# A nanobody against an acidic helix of a Eubacteriales cytosolic protein

The surface covered by this nanobody centred on a helix of its target, a cytosolic protein from Eubacteriales. Glutamates on the helix offered negative charge, while a phenylalanine and neighbouring alanines formed a nonpolar patch. All structures and binding outcomes described here were computed, not measured.

Target sequence: MTHSSVGDFTYNPKTGAVSKMKGGGHGQANIEFLEANGLEYNIVKVYDNGVRIGNIPDHKVKAKRTGTNQSWFPESWSESDIAKAGAYIGNLLENVNAADGVTVFGNYNGVRVGVIRTNGRISTIFPDAASQP

Starting nanobody, numbered sequentially along the chain: DVQLVESGGGLVQPGGSLRLSCAASGFISSLRVMGWFRQAPGKEREFIGAIIVRYGVTFYAVSVKGRFTISRDNSKNTLYLQMNSLRPEDTAVYYCAATTGRRIRSAEDITYWGQGTLVTVSS

Here is the predicted structure of the unmutated complex.
């Protein structure tokens, strides 16, 4: 389970039940985890390339609870596809020296992908919610 | 249709370990989520944990988290429950469960049940 694919969650300390989403969660595995645990998600728009954008009402981040600030890679993308996209985009010559926390972008297999480093390592890989080809 | 057959139950001392297996057969390509429930005498079936079949993502009830591990061998269509640090309160009939639906939060979400296998944790 990875940050960018399944995402991160909080848990009810008394019951152990999944409570809120913390972040990440840009793969189809996130949607299936949300469904399995009874958390709501709303897909507001599907781009022609299959990228989905929307929201998760039970998200810890207020901006992700409504609107279109959550993005998901096309349903067909595996966790491996997401990882490969991140590695490709993050290691492009123009991106490889980006500072921690800086979002860099590129295209991989028809998807506009954002990549963020933390502690010098690729930490967040997501499809651009604002623009797709 | 789907058949689930559990095995590996038995008597174990407190602090011990036991591994349960669940062999799945039939139209298993329809299964989305698999997991384990247990039923202690006089109690309702209790969710233990589950795995999302396509992605291998697992999650657990608080009562077993850190002690029990779910895994699946896709080539053998077998679901496992590795139980460590067993306690007398883990004594129950353990059921393999699977669903073609999208949730596995309670017994009502389950499409297919196994017959159950008894685990007794006692001195």
């Amino acid at each position: 389970m990875t940050h960018s694919s399944v995402g991160d969650f909080t848990y009810n300390p008394k019951t152990g039940a999944v409570s809120k989403m913390k972040g990440g969660g840009h793969g189809q595995a996130n949607i299936e985890f949300l469904e399995a645990n009874g958390l709501e998600y709303n897909i507001v728009k599907v781009y022609d390339n299959g990228v989905r954008i929307g929201n998760i009402p039970d998200h810890k981040v207020k901006a992700k609870r409504t609107g279109t600030n959550q993005s998901w890679f096309p349903e067909s993308w595996s966790e491996s596809d997401i990882a490969k996209a991140g590695a490709y985009i993050g290691n492009l010559l123009e991106n490889v020296n980006a500072a921690d926390g800086v979002t860099v972008f590129g295209n991989y297999n028809g998807v506009r992908v954002g990549v963020i480093r933390t502690n010098g390592r690729i930490s967040t890989i997501f499809p651009d919610a604002a623009s797709q080809p | 249709d789907v058949q689930l057959v559990e095995s590996g139950g038995g008597l174990v001392q407190p602090g011990g370990s036991l591994r349960l297996s669940c062999a799945a057969s039939g139209f298993i390509s329809s299964l989305r989520v698999m997991g384990w429930f247990r039923q202690a005498p006089g109690k309702e079936r209790e969710f233990i944990g589950a795995i999302i079949v396509r992605y291998g993502v697992t999650f657990y009830a608080v009562s077993v988290k850190g002690r029990f591990t779910i895994s699946r061998d896709n080539s053998k269509n077998t679901l496992y429950l590795q139980m460590n640090s067993l306690r007398p309160e883990d004594t129950a009939v353990y059921y393999c469960a699977a669903t073609t639906g999208r949730r596995i939060r309670s017994a009502e979400d389950i499409t297919y049940w196994g017959q159950g296998t008894l685990v007794t944790v006692s001195s």

In the starting model, binder CDR2 lay across the helix, with I52 against target E32 and F33. Binder R32 in CDR1 formed a salt bridge with target E35, CDR3 met the end of the helix, and framework V62 touched target T15 and G16. Each trial altered the working design, meaning the best so far.

## Trial 1: R54T and T58P

Binder R54, salt-bridged to target E32, became threonine, and T58, which had no lasting target contact, became proline. The variant ranked far worse and could not be placed reliably on the target. Lost charge or a proline-distorted CDR2 could have been responsible.

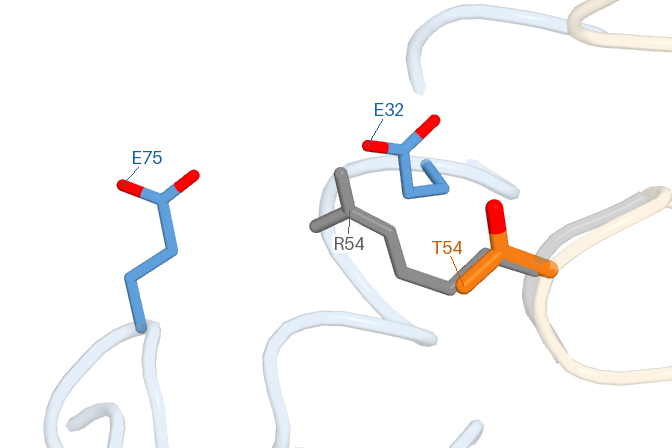
R54T near target E32 and E75, with the old side chain gray, the new one orange and target residues blue. The close-ups each come from a single predicted structure, whose polar contacts are dashed; a bond that most other predictions lack is treated as absent in the text.

## Trial 2: F59R

Arginine replaced binder F59, whose ring rested on target F33, A36 and N37. The result was far inferior by the score, with no dependable binding geometry. A flexible, charged side chain probably suited this largely nonpolar patch poorly.

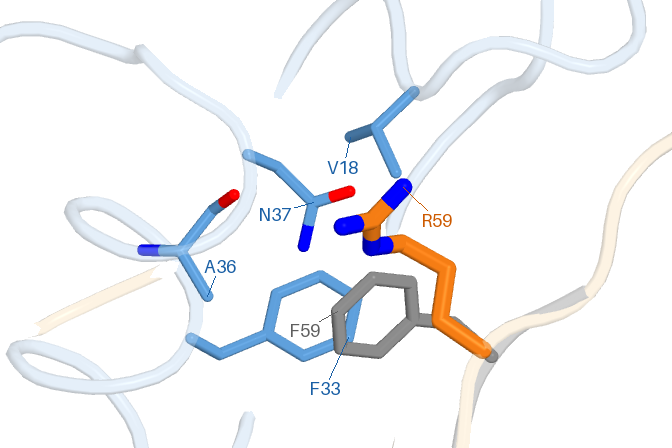
F59R laid onto the earlier design's pose, with target V18, F33, A36 and N37.

## Trial 3: V57I and R102K

Binder V57, touching target V6 and F33, became isoleucine. In CDR3, lysine replaced R102, which lay against target E35, formed a salt bridge with it and shared a backbone hydrogen bond with A36. The modelled interaction got stronger, and both substitutions entered the working design.

The new residues kept those contacts, and binder I52 now also reached target A36. Isoleucine's extra carbon may have improved packing while lysine preserved the charge, but neither substitution was tested alone.

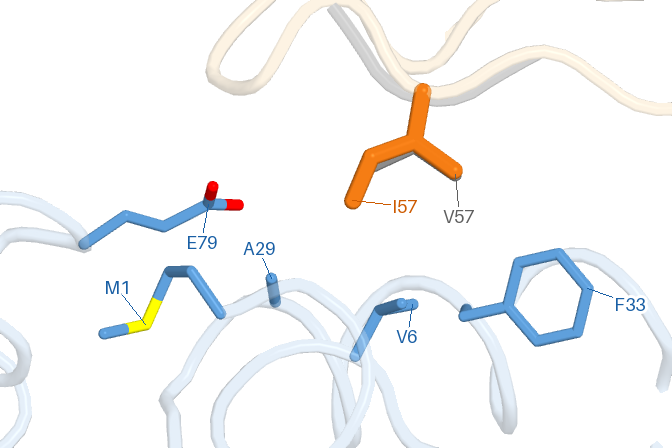
V57I among target M1, V6, A29, F33 and E79.

## Trial 4: A107P

Proline replaced binder A107, a CDR3 residue without persistent target contact. This ranked worse. Proline made no stable contact either, so the contacts did not explain the loss; its ring may have constrained the loop unfavorably.

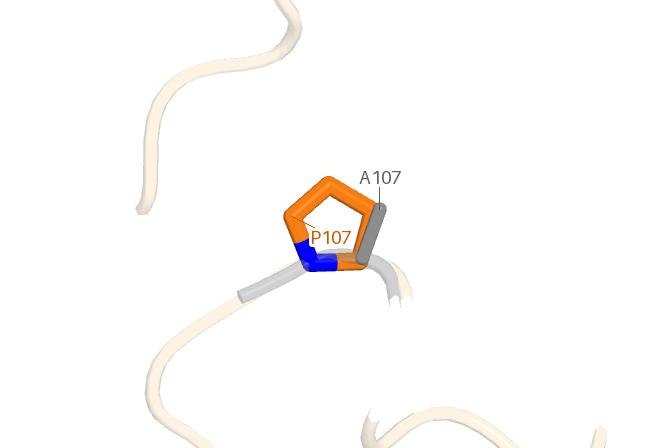
A107P, with no target residue close enough to be drawn.

## Trial 5: I57M and I104Y

Binder I57, against target V6 and F33, became methionine, while I104, whose backbone hydrogen-bonded to that of target A36, became tyrosine. The ranking was essentially unchanged, and neither was kept. Methionine touched the same residues plus target A29, and tyrosine retained the backbone bond, which needs no particular side chain. Both may have been neutral, or their effects may have cancelled.

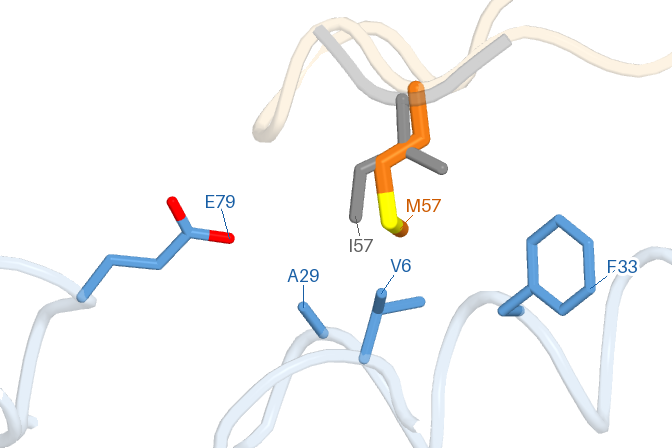
I57M beside target V6, A29, F33 and E79.

## Trial 6: R103E

Binder R103, resting against target G38, became glutamate. The modelled interaction got much weaker. Glutamate only grazed target E35, A36 and G38, and its negative charge was plausibly repelled by E35.

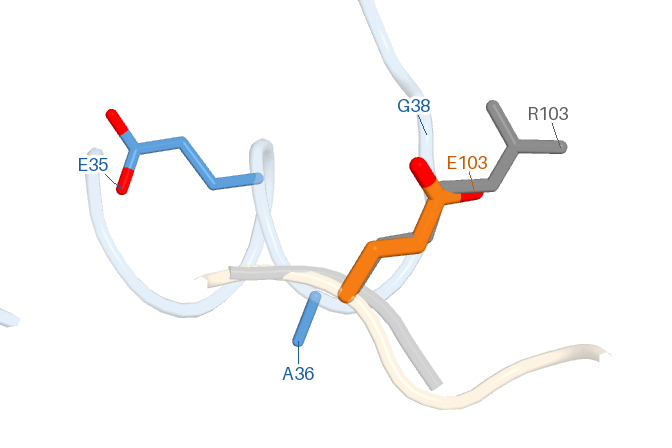
R103E with target E35, A36 and G38.

## Trial 7: R54N

Asparagine replaced binder R54, which in the working design formed salt bridges with target E32 and E75 and hydrogen-bonded to the E75 backbone. The variant ranked far worse. Asparagine held no consistent contact, probably because it lacked arginine's reach and positive charge.

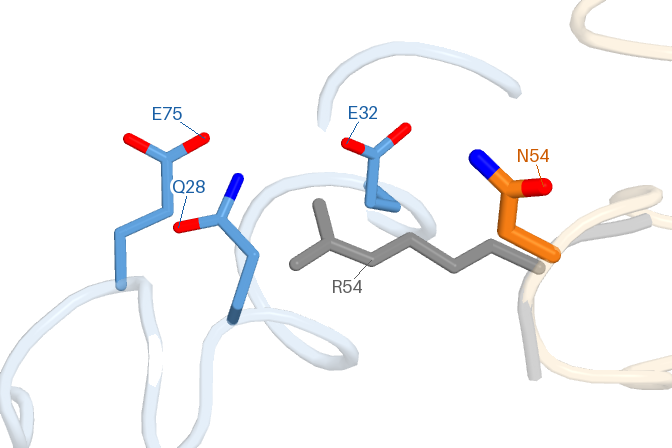
R54N near target Q28, E32 and E75.

## Trial 8: Y55T

Binder Y55, lying across target Q28, A29 and E32, became threonine. This was inferior by the score. Threonine touched only A29, and binder R54 settled against target E32 but lost its salt bridge to E75. The short, branched side chain seemingly covered too little of the helix.

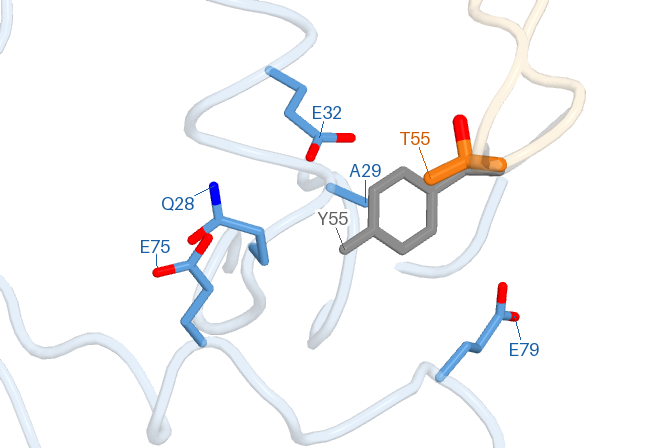
Y55T with target Q28, A29, E32, E75 and E79.

## Trial 9: Y55Q

The same tyrosine, over target Q28, A29 and E32, next became glutamine. The modelled interaction stayed about level, so tyrosine remained. Glutamine lost Q28 but touched A29 and E32 and hydrogen-bonded to the latter, perhaps offsetting the missing ring.

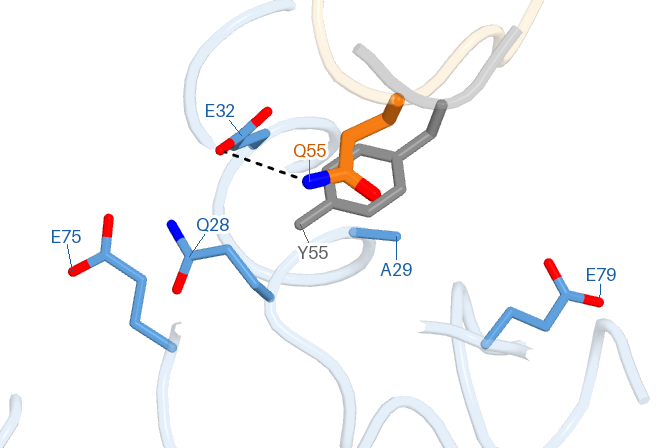
Y55Q with target Q28, A29, E32, E75 and E79.

## Trial 10: Y55F and F59P

Binder Y55, on target Q28, A29 and E32, became phenylalanine, and F59, on target F33, A36 and N37, became proline. The pair ranked far worse and yielded no trustworthy complex. Proline removes both the aromatic ring and a backbone hydrogen-bond donor, making it a plausible cause, though this trial alone could not separate the substitutions.

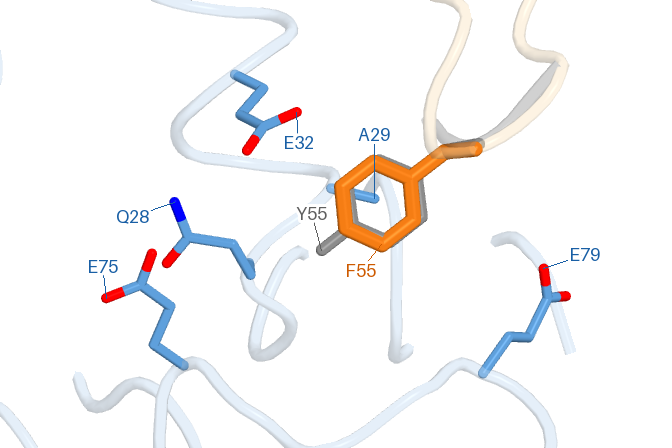
Y55F near target Q28, A29, E32, E75 and E79.

## Trial 11: Y55F

Here the only substitution was Y55F, removing the hydroxyl from the binder ring that covered target Q28, A29 and E32. The variant was superior by the score and became the working design.

Phenylalanine kept the same partners, while binder R54 lost its salt bridge with target E75, so the contacts offered no clear explanation. Perhaps the hydroxyl had been costly to withdraw from water. The result also pointed to F59P as the damaging part of the preceding pair.

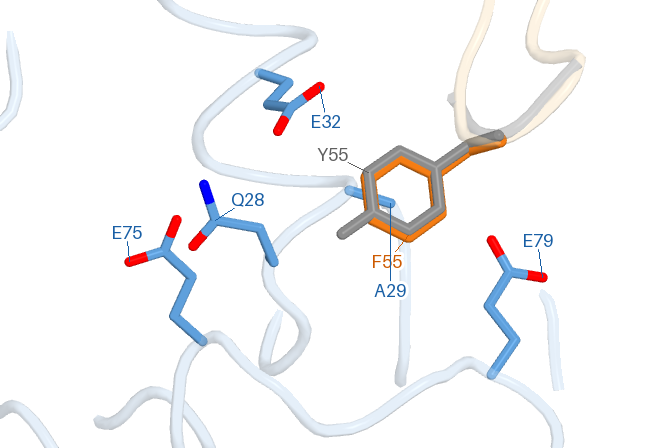
Y55F beside target Q28, A29, E32, E75 and E79.

## Trial 12: R103L and R105E

Binder R103, now just brushing target E35, A36 and G38, became leucine, and R105, against target N37, became glutamate. The design was far inferior by the score, and its placement was uncertain. Stripping positive charge from CDR3 beside an acidic helix was a likely cause, with each substitution's share unknown.

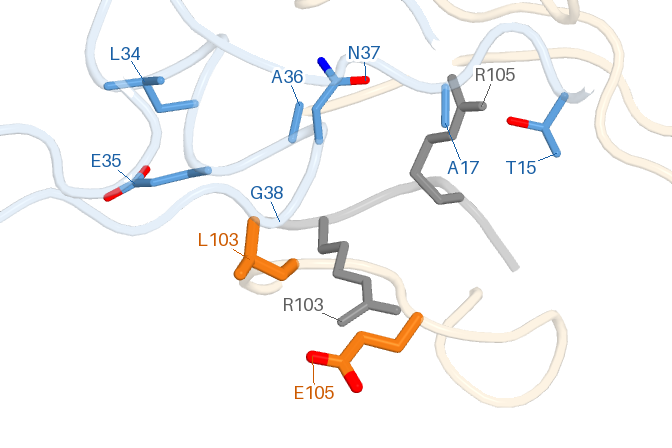
R103L and R105E laid onto the earlier design's pose, with target T15, A17, L34, E35, A36, N37 and G38.

## Trial 13: F55I and F59W

Isoleucine replaced binder F55 over target Q28, A29 and E32, and tryptophan replaced F59 over target F33, A36 and N37. The modelled interaction got weaker.

Isoleucine reached only A29, whereas tryptophan kept its predecessor's contacts and added a hydrogen bond to N37. Binder R54 and V62 gained packing against target E32 and K14, respectively. However, binder R32 lost a salt bridge to target E32, binder R54 its bond to the target E75 backbone, and binder I57 its contact with target A29. Reduced helix coverage may have outweighed the gains, although tryptophan's bulk could also have contributed.

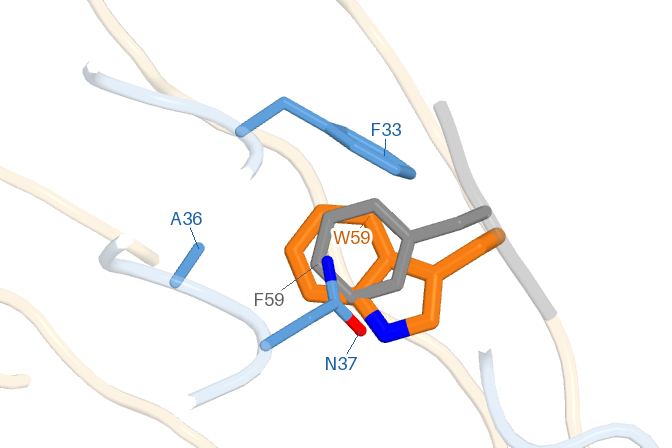
F59W against target F33, A36 and N37.

## Trial 14: R103Q

Glutamine replaced binder R103, which lightly touched target E35, A36 and G38. This ranked worse. The glancing contacts persisted, but binder I104 lost its backbone hydrogen bond to target A36. Together with the larger loss from glutamate, this suggested that positive charge helped here even without tight contact.

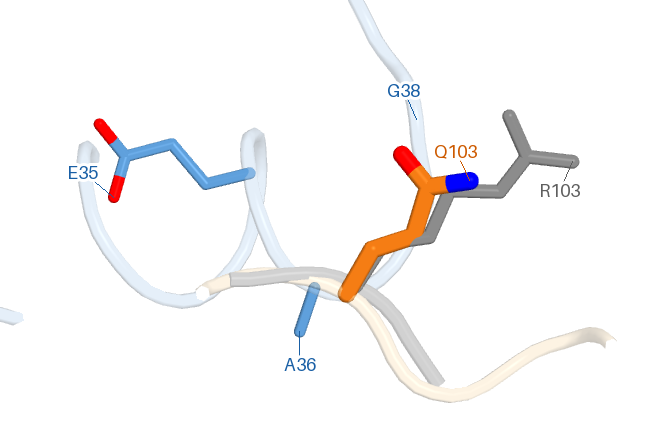
R103Q with target E35, A36 and G38.

## Trial 15: F59Y

Binder F59, seated on target F33, A36 and N37, gained a hydroxyl by becoming tyrosine. The modelled interaction got much weaker. The ring kept its partners, while binder R103 gained packing with target A36 and binder R32 lost its salt bridge to target E32. These shifts hardly explained so large a drop; the hydroxyl may have been poorly accommodated.

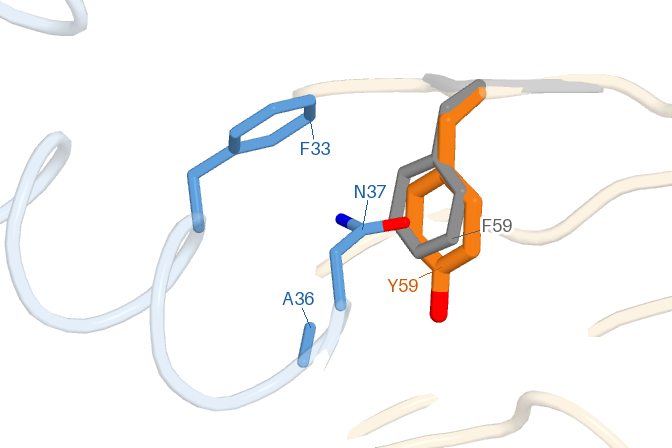
F59Y against target F33, A36 and N37.

## Trial 16: R54Y and R103V

Binder R54, hydrogen-bonded to the target E75 backbone, became tyrosine, and R103, skimming target E35, A36 and G38, became valine. The variant ranked far worse, with no convincing bound arrangement. Both substitutions removed positive charge where earlier replacements had fared poorly, so either could have contributed.

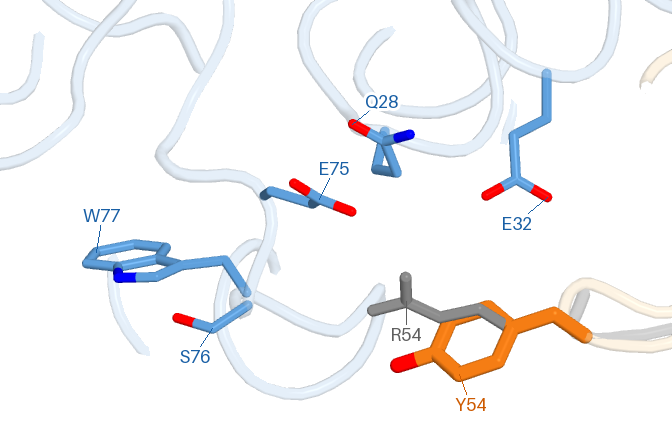
R54Y laid onto the earlier design's pose, with target Q28, E32, E75, S76 and W77.

## Trial 17: F55L

Leucine replaced binder F55, which spanned target Q28, A29 and E32. It was far inferior by the score. Leucine retained A29 and E32 but not Q28. Binder R32 and I52 also lost their contacts with target E32, and binder R54 its bond to target E75. Hydrophobicity alone was apparently insufficient: leucine offered neither a flat ring nor glutamine's side-chain hydrogen bond.

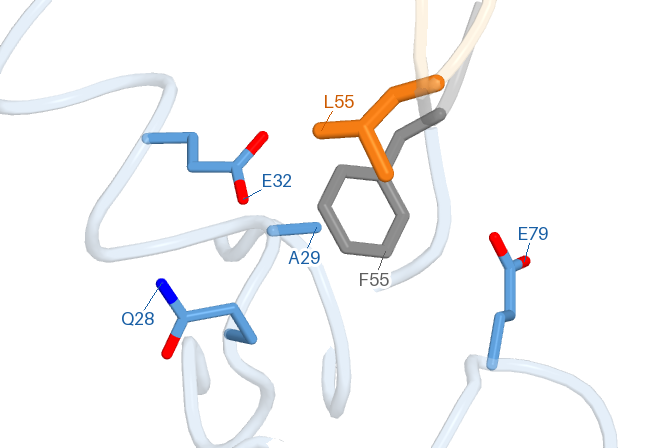
F55L near target Q28, A29, E32 and E79.

## The final design

The best design carried Y55F, V57I and R102K. It ranked far better than the start, and its interface was predicted with confidence.

Final sequence: DVQLVESGGGLVQPGGSLRLSCAASGFISSLRVMGWFRQAPGKEREFIGAIIVRFGITFYAVSVKGRFTISRDNSKNTLYLQMNSLRPEDTAVYYCAATTGKRIRSAEDITYWGQGTLVTVSS

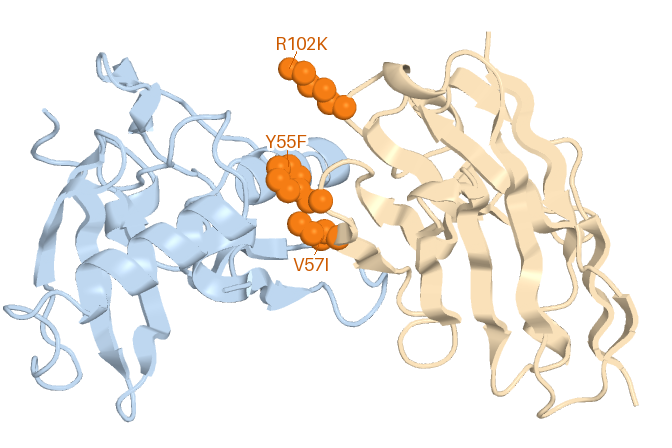
The whole final complex, with the target pale blue, the binder pale orange and side chains that differ from the start as orange spheres.

## What this target wants from a binder

The predictions favored a nonpolar CDR2 face over target A29, F33 and A36, built from binder I52, F55, I57 and F59. Phenylalanine did best at 55, where glutamine matched tyrosine but threonine and leucine fell short. No variant replacing F59 held its rank, even with tyrosine. Position 57 appeared to accept isoleucine or methionine, though each was introduced only in a pair.

Around this core, the models favored positive side chains: binder R32 facing target E32 and E35, binder R54 reaching the target E75 backbone, binder K102 paired with target E35, and binder R103 nearby. The backbones of binder K102 and I104 held target A36, with binder R105 against target N37.

The predictions argued against replacing R54 or R103, adding negative charge to CDR3, and introducing proline at the positions tried.